Study guide: designing a minibinder against a bacterial acyl-CoA thioesterase

Target, acyl-CoA thioesterase from Streptomyces sp. NBC_00322 (possibly one domain of it): MNHLPSTDVGVLVPVDVHFDDLDPMGMLHNSRYQVWVERAWVEFGRGQGLGGASGFEGDAFQVVKAFAITYDVPVMGLGQCAVHLWMERLGSASATAGYRVCSDEGRTTHAHGTRTVVRLDSTTLRPTPWSDRAREVSRTIERPKSSDQPQVGTGPAS
Binder, starting design of 64 residues: SISEEELIEIAKAFLRKLGAEEIDQKSSRRLVAEVILGDEDYRVTVYVEKSGDERFLIIIIQQL

Backbone model:
């Protein structure tokens, strides 16, 4: 809890809990948490004018290099939740985001973790730099670093 | 307006274009395949997801 930012950081993306998301006990299947996080990024990105609808284009064409999840309070029953998204770090072709699957107003944390992706060129299938627009959007959801040191060995900005 | 089945067929065509030789359909809404991209092995998982009345694909590409 103390390691997670408040809802003032990042964005909340709503998600409806549908019957087929739940297991026979009425709890969200563990496999659905990552899908909800991935869907939230797609929906947020489309709302910001990033990538096409298909996910095969531009900044949306990316590979998940790592996905870490801690299960907190189970999602139980139907209704609405949200995915809280923020950016931890944006590299040249990579990004590490933090997330929470949470109640619709962000009060209860159901799961949290990180997601690291690498953007690929859809033709060559090799890592390629994020667009300027993606960098602009990333800054709007970036976690404040007032207590952190700048990264050592930052790229050759010059 | 696009059906679940139409999206699955689009996803299969995409996976074949990436070089998938075997596509494992895990459910009516989930495909898994392994492909080689730039000499690296990847697992590609495709979900058909719904938000409101709209359906779309979520594509997760993970390096093995």
């Amino acid at each position: 809890m103390n390691h997670l930012p408040s809802t003032d950081v990042g964005v909340l993306v709503p998600v409806d809990v549908h019957f087929d998301d739940l297991d026979p006990m009425g709890m969200l299947h563990n496999s659905r948490y990552q899908v909800w996080v991935e869907r939230a990024w797609v929906e947020f990105g489309r709302g910001q004018g990033l990538g096409g609808a298909s996910g095969f284009e531009g900044d949306a064409f990316q590979v998940v290099k790592a996905f870490a999840i801690t299960y907190d309070v189970p999602v139980m029953g139907l209704g609405q939740c949200a995915v809280h998204l923020w950016m931890e770090r944006l590299g040249s072709a990579s990004a590490t985001a933090g997330y929470r699957v949470c109640s619709d107003e962000g009060r209860t944390t159901h799961a949290h973790g990180t997601r690291t992706v690498v953007r690929l060129d859809s033709t060559t299938l090799r890592p390629t730099p994020w667009s300027d627009r993606a960098r602009e959007v990333s800054r709007t959801i970036e976690r404040p670093k007032s207590s952190d040191q700048p990264q050592v060995g930052t790229g050759p900005a010059s | 307006s696009i059906s679940e089945e139409e999206l699955i067929e689009i996803a299969k065509a995409f996976l074949r274009k990436l070089g998938a030789e075997e596509i494992d359909q895990k459910s009516s809404r989930r495909l898994v395949a392994e492909v080689i991209l730039g000499d690296e092995d990847y697992r590609v998982t495709v979900y058909v997801e719904k938000s409101g009345d709209e359906r779309f694909l979520i594509i997760i590409i993970q390096q093995l």

Structures and outcomes here are computed, not measured: each shift in binding is a structure prediction model's own rating of the variant's interface.

Step 1. The starting design is the first incumbent. Three changes are made together: alanine in place of Leu37 on the binder's second strand, and valine in place of Phe56 and threonine in place of Ile60, both on its fourth. The model cannot place the starting design reliably on the target, so no contacts can be read for the old residues. What happens to predicted binding?
Result: A predicted loss, and the starting design remains the incumbent. The variant has no reliable placement either, so the contacts cannot explain the drop. All three changes do trim nonpolar bulk, which may be a disadvantage, but nothing here separates them.

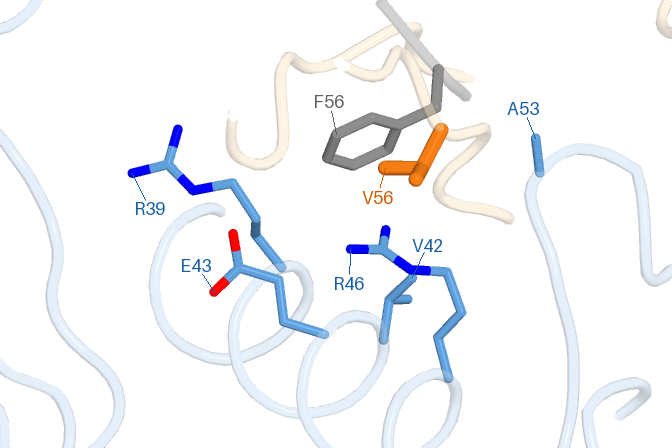
Valine in place of the binder's Phe56 (old side chain gray, new one orange, target residues blue), with the target's Arg39, Val42, Glu43, Arg46 and Ala53. Dashes in these pictures mark polar contacts in a single prediction; the text goes by what most predictions agree on, which may be fewer bonds.

Step 2. Proline replaces Ile59, in the middle of the binder's fourth strand. The old residue's contacts are again unknown. Does a proline help or hurt here?
Result: The calculation favors it, and the design with Pro59 becomes the incumbent. Pro59 now rests against the target's Phe56, a loop residue. Two nonpolar rings suit each other, though with no earlier contacts to compare, the cause of the gain stays open.

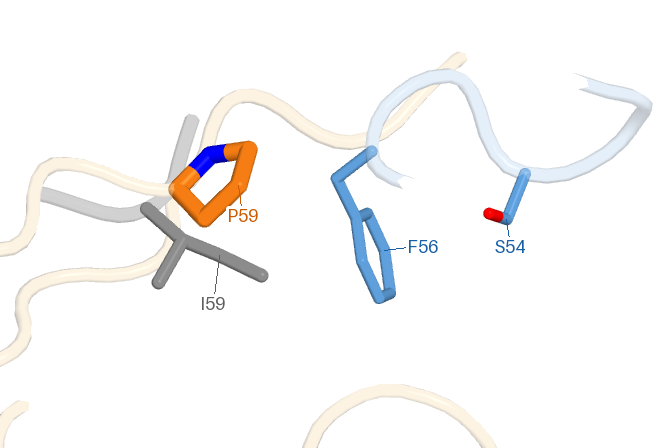
Proline in place of the binder's Ile59, with the target's Ser54 and Phe56.

Step 3. Methionine replaces Ile10 on the binder's first helix. In the incumbent, Ile10 only grazes the target's Phe56. Does a longer, more flexible side chain matter?
Result: Predicted binding is essentially unchanged, and the incumbent keeps Ile10. Met10 makes an equally faint contact, now with the target's Ser54. Both residues are nonpolar and sit at the margin, which probably explains the indifference.

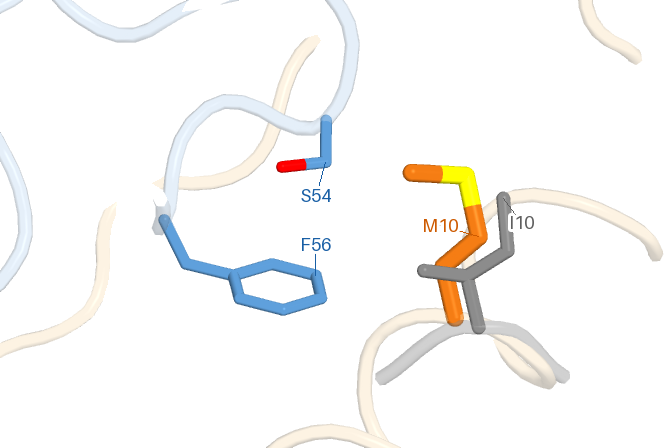
Methionine in place of the binder's Ile10, with the target's Ser54 and Phe56.

Step 4. Arginine replaces Ser51, on the binder's third strand. Ser51 lies near the target's helix residue Glu43 but has little contact with it. What does a positive charge do?
Result: No real change is predicted, so Ser51 stays. Arg51 does form a salt bridge with the target's Glu43, as opposite charges should. Elsewhere, however, the binder's Glu54 loses its salt bridge with the target's Arg46, and the two effects may cancel.

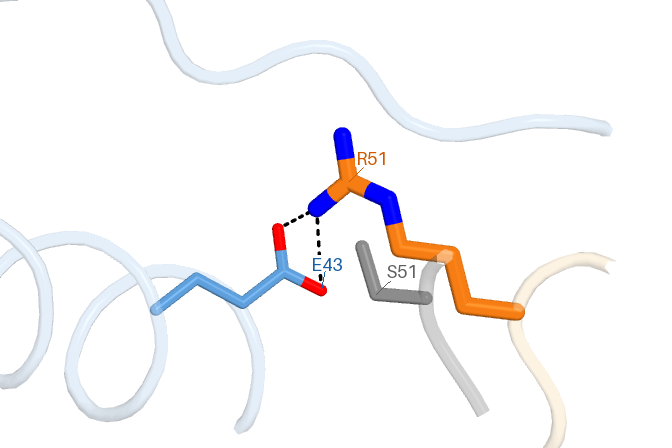
Arginine in place of the binder's Ser51, with the target's Glu43.

Step 5. Lysine replaces the binder's Phe56, on the fourth strand. The old aromatic ring lies against Val42, Glu43 and Arg46 on a target helix. Can a charged chain take its place?
Result: The predicted effect is strongly negative, and the incumbent stands. The model no longer places the binder reliably, so no new contacts can be read. Lysine lacks the broad nonpolar face of phenylalanine and brings a positive charge towards Arg46, a likely reason for the loss.

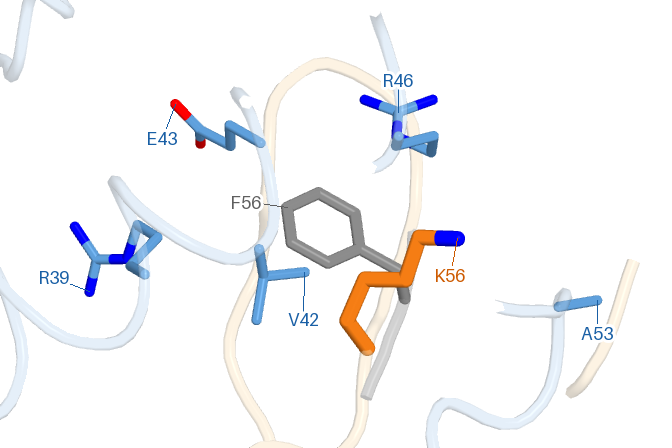
Lysine in place of the binder's Phe56, with the target's Arg39, Val42, Glu43, Arg46 and Ala53.

Step 6. Leucine replaces Gln63, near the end of the binder's fourth strand. Gln63 has slight contact with Val64 and Lys65 on a target strand. Is a nonpolar residue any better?
Result: The calculation is indifferent, and Gln63 is kept. Leu63 still grazes Val64 but loses its touch with Lys65. With so little contact before or after, a small effect is unsurprising.

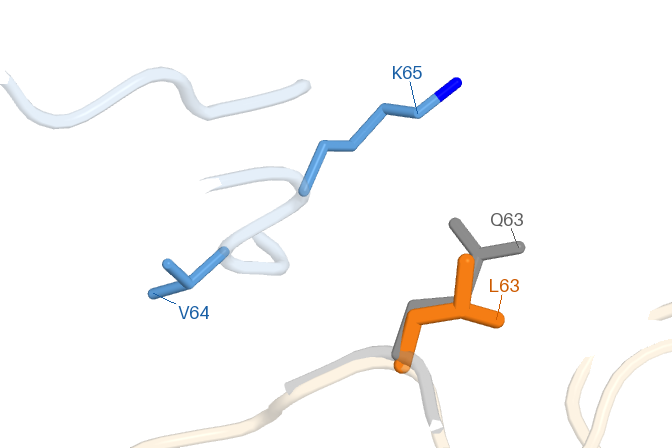
Leucine in place of the binder's Gln63, with the target's Val64 and Lys65.

Step 7. Isoleucine replaces Leu37, on the binder's second strand. Leu37 makes only marginal contact with the target's loop residue Leu125. Does the reshaped side chain count?
Result: Predicted binding holds level, so Leu37 remains. Ile37 sits more firmly against Leu125, yet the prediction hardly moves. The two side chains match in size and polarity, which may be why.

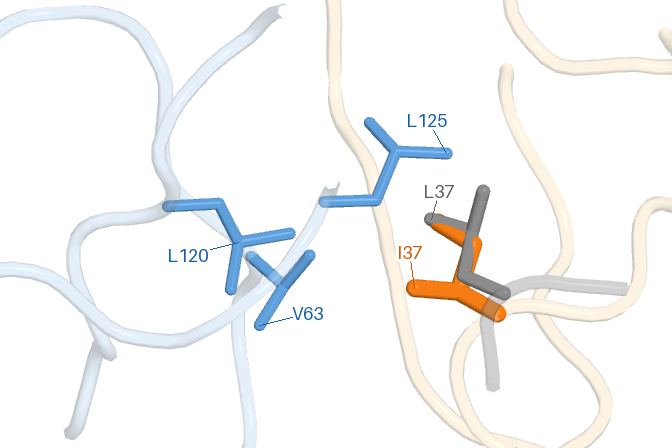
Isoleucine in place of the binder's Leu37, with the target's Val63, Leu120 and Leu125.

Step 8. Three changes arrive together: isoleucine in place of Leu37 once more, leucine in place of Ile58, and asparagine in place of Gln62. Leu37 grazes Leu125; Ile58 packs against the target's Glu38, Arg39 and Val42; Gln62 lightly meets Gln34 and Val64. How does the set fare?
Result: A large predicted gain, and all three changes enter the incumbent. Ile37 now packs on Leu120, Leu58 keeps its predecessor's three neighbours, and Asn62 hydrogen-bonds to Gln34, a sensible pairing of polar groups. Elsewhere, the binder's Tyr42 gains a hydrogen bond to Lys65, Pro59 reaches Gly55, and Gln63 packs on Lys65. The isoleucine made no difference alone in step 7, so it does not explain the gain by itself; the other two changes were never tested separately.

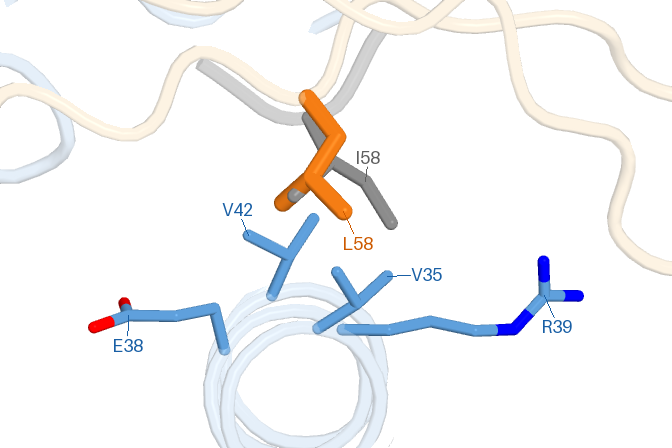
Leucine in place of the binder's Ile58, with the target's Val35, Glu38, Arg39 and Val42.

Step 9. Isoleucine replaces Tyr47 on the third strand, while histidine replaces Leu57 and leucine replaces Ile61 on the fourth. Tyr47 packs on the target's Val35. Leu57 packs on Ser54 and Phe56 and shares a backbone hydrogen bond with Ala53. Ile61 packs on Phe61 and Val63, with a backbone hydrogen bond to Val64. Can all three be exchanged?
Result: A large predicted loss, and the incumbent is untouched. No reliable placement survives, so the new contacts are unknown. Histidine is more polar than the leucine it replaces beside Phe56, which may contribute, but the blame cannot be divided.

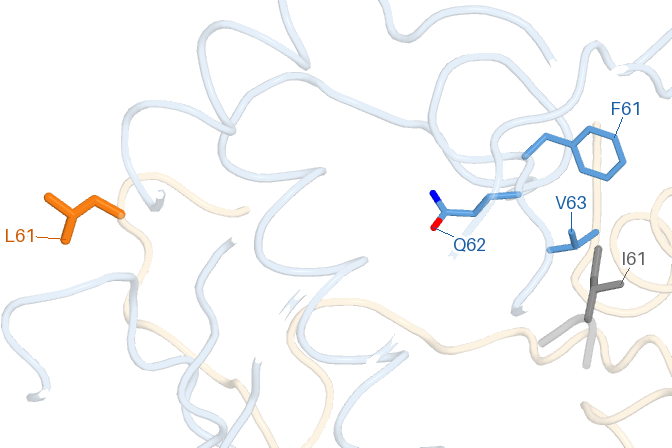
Leucine in place of the binder's Ile61, laid onto the earlier design's pose, with the target's Phe61, Gln62 and Val63.

Step 10. Arginine replaces Ser51 again, now in the incumbent carrying Ile37, Leu58, Pro59 and Asn62. Ser51 makes faint contact with the target's Arg39 and Glu43. Does the altered background matter?
Result: This time the predicted effect is positive, and Arg51 joins the incumbent. It packs on Glu43 and Arg46 and forms a salt bridge with Glu43. There are costs: it sits close to the like charge of Arg46, and the backbone of the binder's Lys50 loses a hydrogen bond to Arg39. The attraction to Glu43 probably outweighs them here.

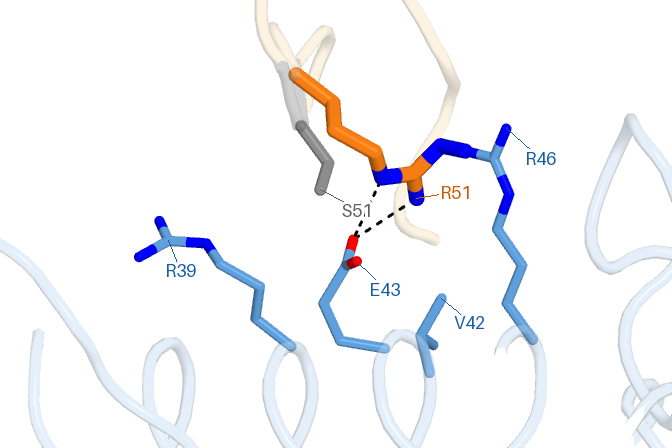
Arginine in place of the binder's Ser51, with the target's Arg39, Val42, Glu43 and Arg46.

Step 11. Leucine replaces Phe14 on the first helix, serine replaces Glu49 on the third strand, and leucine replaces Asn62 on the fourth. Phe14 packs on the target's Phe56 and Phe61, Glu49 forms a salt bridge with Arg39, and Asn62 hydrogen-bonds to Gln34. What follows?
Result: The set is strongly disfavored by the calculation, and none of it is kept. Leu14 holds Phe56 but loses Phe61, Ser49 merely grazes Arg39, and Leu62 packs on Val64 instead of bonding to Gln34. The binder's Leu18 gains Phe56, while Leu57 loses it and Arg51 no longer packs on Arg46. Losing the charge pair with Arg39 is one plausible cause among several.

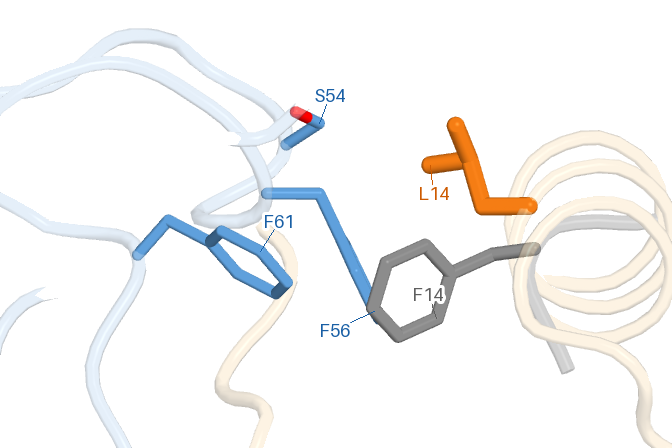
Leucine in place of the binder's Phe14, with the target's Ser54, Phe56 and Phe61.

Step 12. Proline replaces Leu57, two positions before Pro59 on the binder's fourth strand. Leu57 packs on the target's Phe56. Is a second proline welcome?
Result: The model predicts a large loss, so Leu57 stays. Pro57 scarcely meets Phe56, and the binder's Leu18 also loses its packing on Leu125. Proline's smaller side chain probably covers less of the aromatic ring.

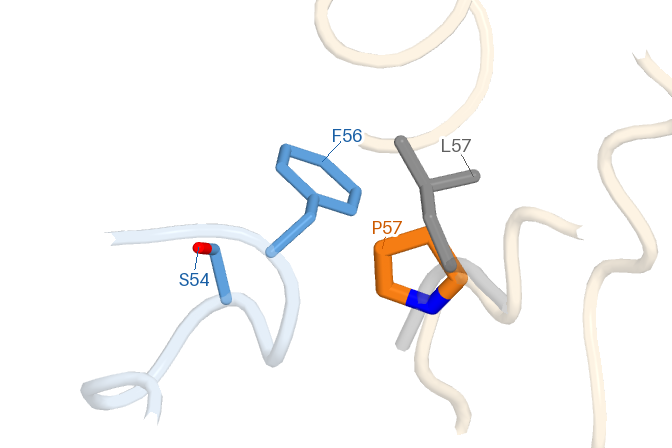
Proline in place of the binder's Leu57, with the target's Ser54 and Phe56.

Step 13. Alanine replaces Ile60, on the binder's fourth strand. Ile60 packs on Val35 and Glu38 of a target helix. How much does that bulk matter?
Result: A great deal, by this prediction: the loss is large and Ile60 is retained. The model finds no reliable placement for the variant. Alanine is too small to fill the same space, the likeliest reason.

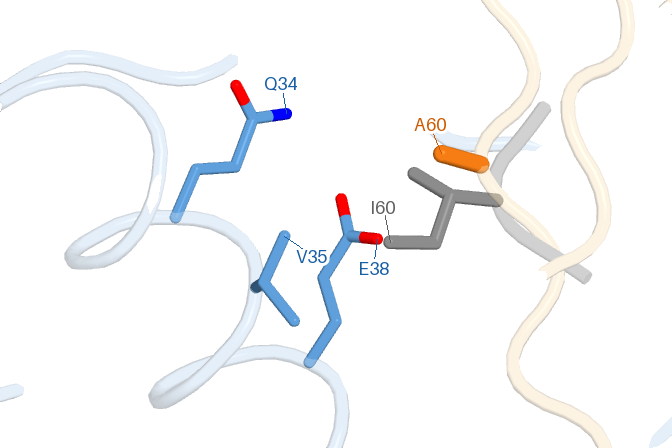
Alanine in place of the binder's Ile60, with the target's Gln34, Val35 and Glu38.

Step 14. Methionine replaces Glu54, threonine replaces Ile61 and valine replaces Gln63, all on the fourth strand. Glu54 has no steady contact with the target. Ile61 packs on Phe61 and Val63, and its backbone bonds to Val64. Gln63 also shares a backbone hydrogen bond with Val64, and it packs on and hydrogen-bonds to Lys65. Does the strand tolerate this?
Result: Predicted binding falls sharply, and the incumbent remains. Reliable placement is lost, leaving no new contacts to read. Threonine is more polar than isoleucine, and valine cannot hydrogen-bond through its side chain as glutamine can; either may matter, and the step does not tell them apart.

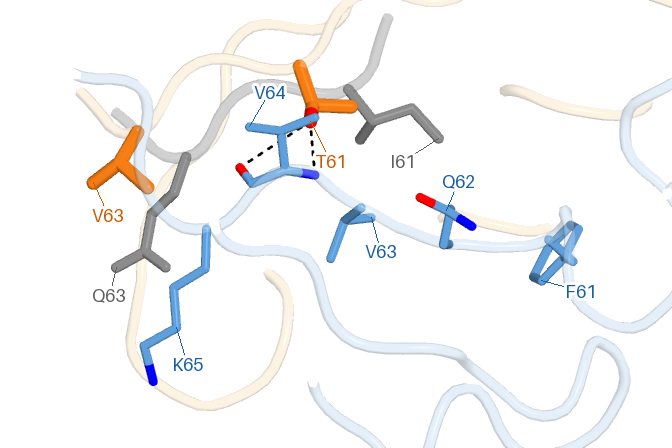
Threonine in place of the binder's Ile61 and valine in place of its Gln63, with the target's Phe61, Gln62, Val63, Val64 and Lys65.

Step 15. Methionine replaces Lys17 on the first helix, lysine replaces Glu49 on the third strand, and glutamine replaces Leu58 on the fourth. Lys17 grazes the target's Ser122, Glu49 forms a salt bridge with Arg39, and Leu58 packs on Glu38, Arg39 and Val42. Where does this lead?
Result: To another large predicted loss, with no change adopted. The variant has no reliable placement. Lysine at 49 would set like charges against each other near Arg39, a probable factor, though the polar glutamine at 58 may be another.

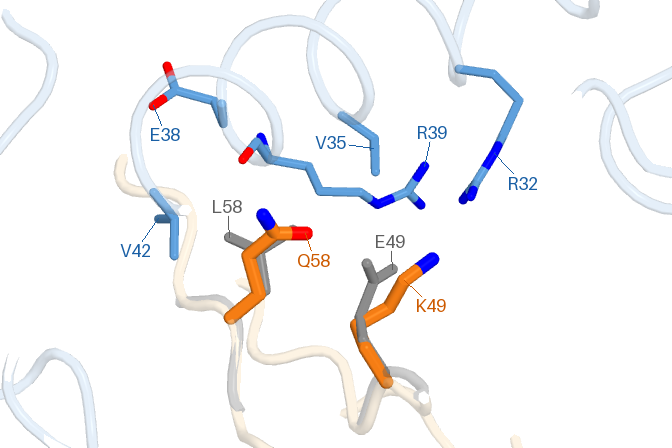
Glutamine in place of the binder's Leu58 and lysine in place of its Glu49, laid onto the earlier design's pose, with the target's Arg32, Val35, Glu38, Arg39 and Val42.

Step 16. Phenylalanine replaces Leu18, near the end of the binder's first helix. Leu18 packs on the target's Leu125. Does an aromatic ring find more to hold?
Result: It does, yet predicted binding stays flat and Leu18 is kept. Phe18 reaches Phe56 and Phe61 as well as Leu125, and the binder's Ile37 gains Leu125. Meanwhile Phe14 loses Phe61, so the larger ring may partly replace a contact already made.

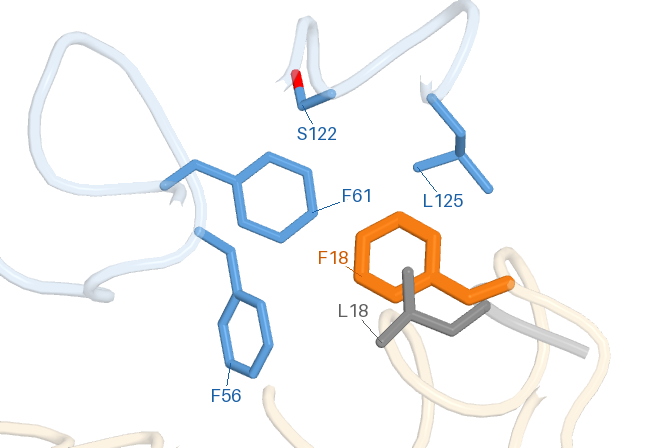
Phenylalanine in place of the binder's Leu18, with the target's Phe56, Phe61, Ser122 and Leu125.

The overall best is therefore the incumbent from step 10, with Ile37, Arg51, Leu58, Pro59 and Asn62. Its predicted gain over the starting design is large, and the model now places it with confidence.

Final design: SISEEELIEIAKAFLRKLGAEEIDQKSSRRLVAEVIIGDEDYRVTVYVEKRGDERFLLPIINQL

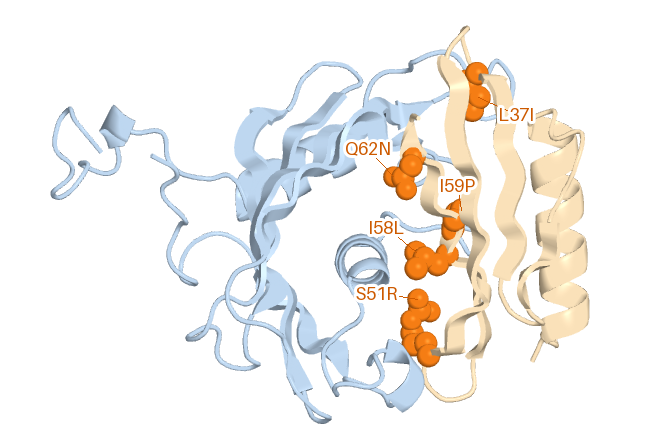
The whole final complex, target pale blue and binder pale orange, with the side chains that differ from the start as orange spheres.

What does this target want from a binder? The predictions favor a nonpolar fourth strand: Leu57 and Pro59 against the target's Phe56, Leu58 and Ile60 along its helix, and Ile61 against Phe61 and Val63. Bulk matters most clearly at 60, where alanine alone brings a large predicted loss, and at 57, where proline alone does the same. Phe14 and Leu18 add nonpolar cover from the first helix, and position 18 accepts either leucine or phenylalanine.

Around this core, charge and polarity should match the target. An acid at 49 faces Arg39, and an arginine at 51 faces Glu43, although its predicted benefit appears only in the later background. Asparagine at 62 and glutamine at 63 offer hydrogen bonds to Gln34 and Lys65. Support for 49, 62 and 63 is less certain, because their large losses came in groups of changes, and leucine at 63 was harmless alone in an earlier incumbent.

The predictions advise against lysine at 56, tested alone in that earlier incumbent, and against shrinking residue 60. They also give reason for caution about a base at 49 or polar residues at 57, 58 and 61, which were tried only in combination.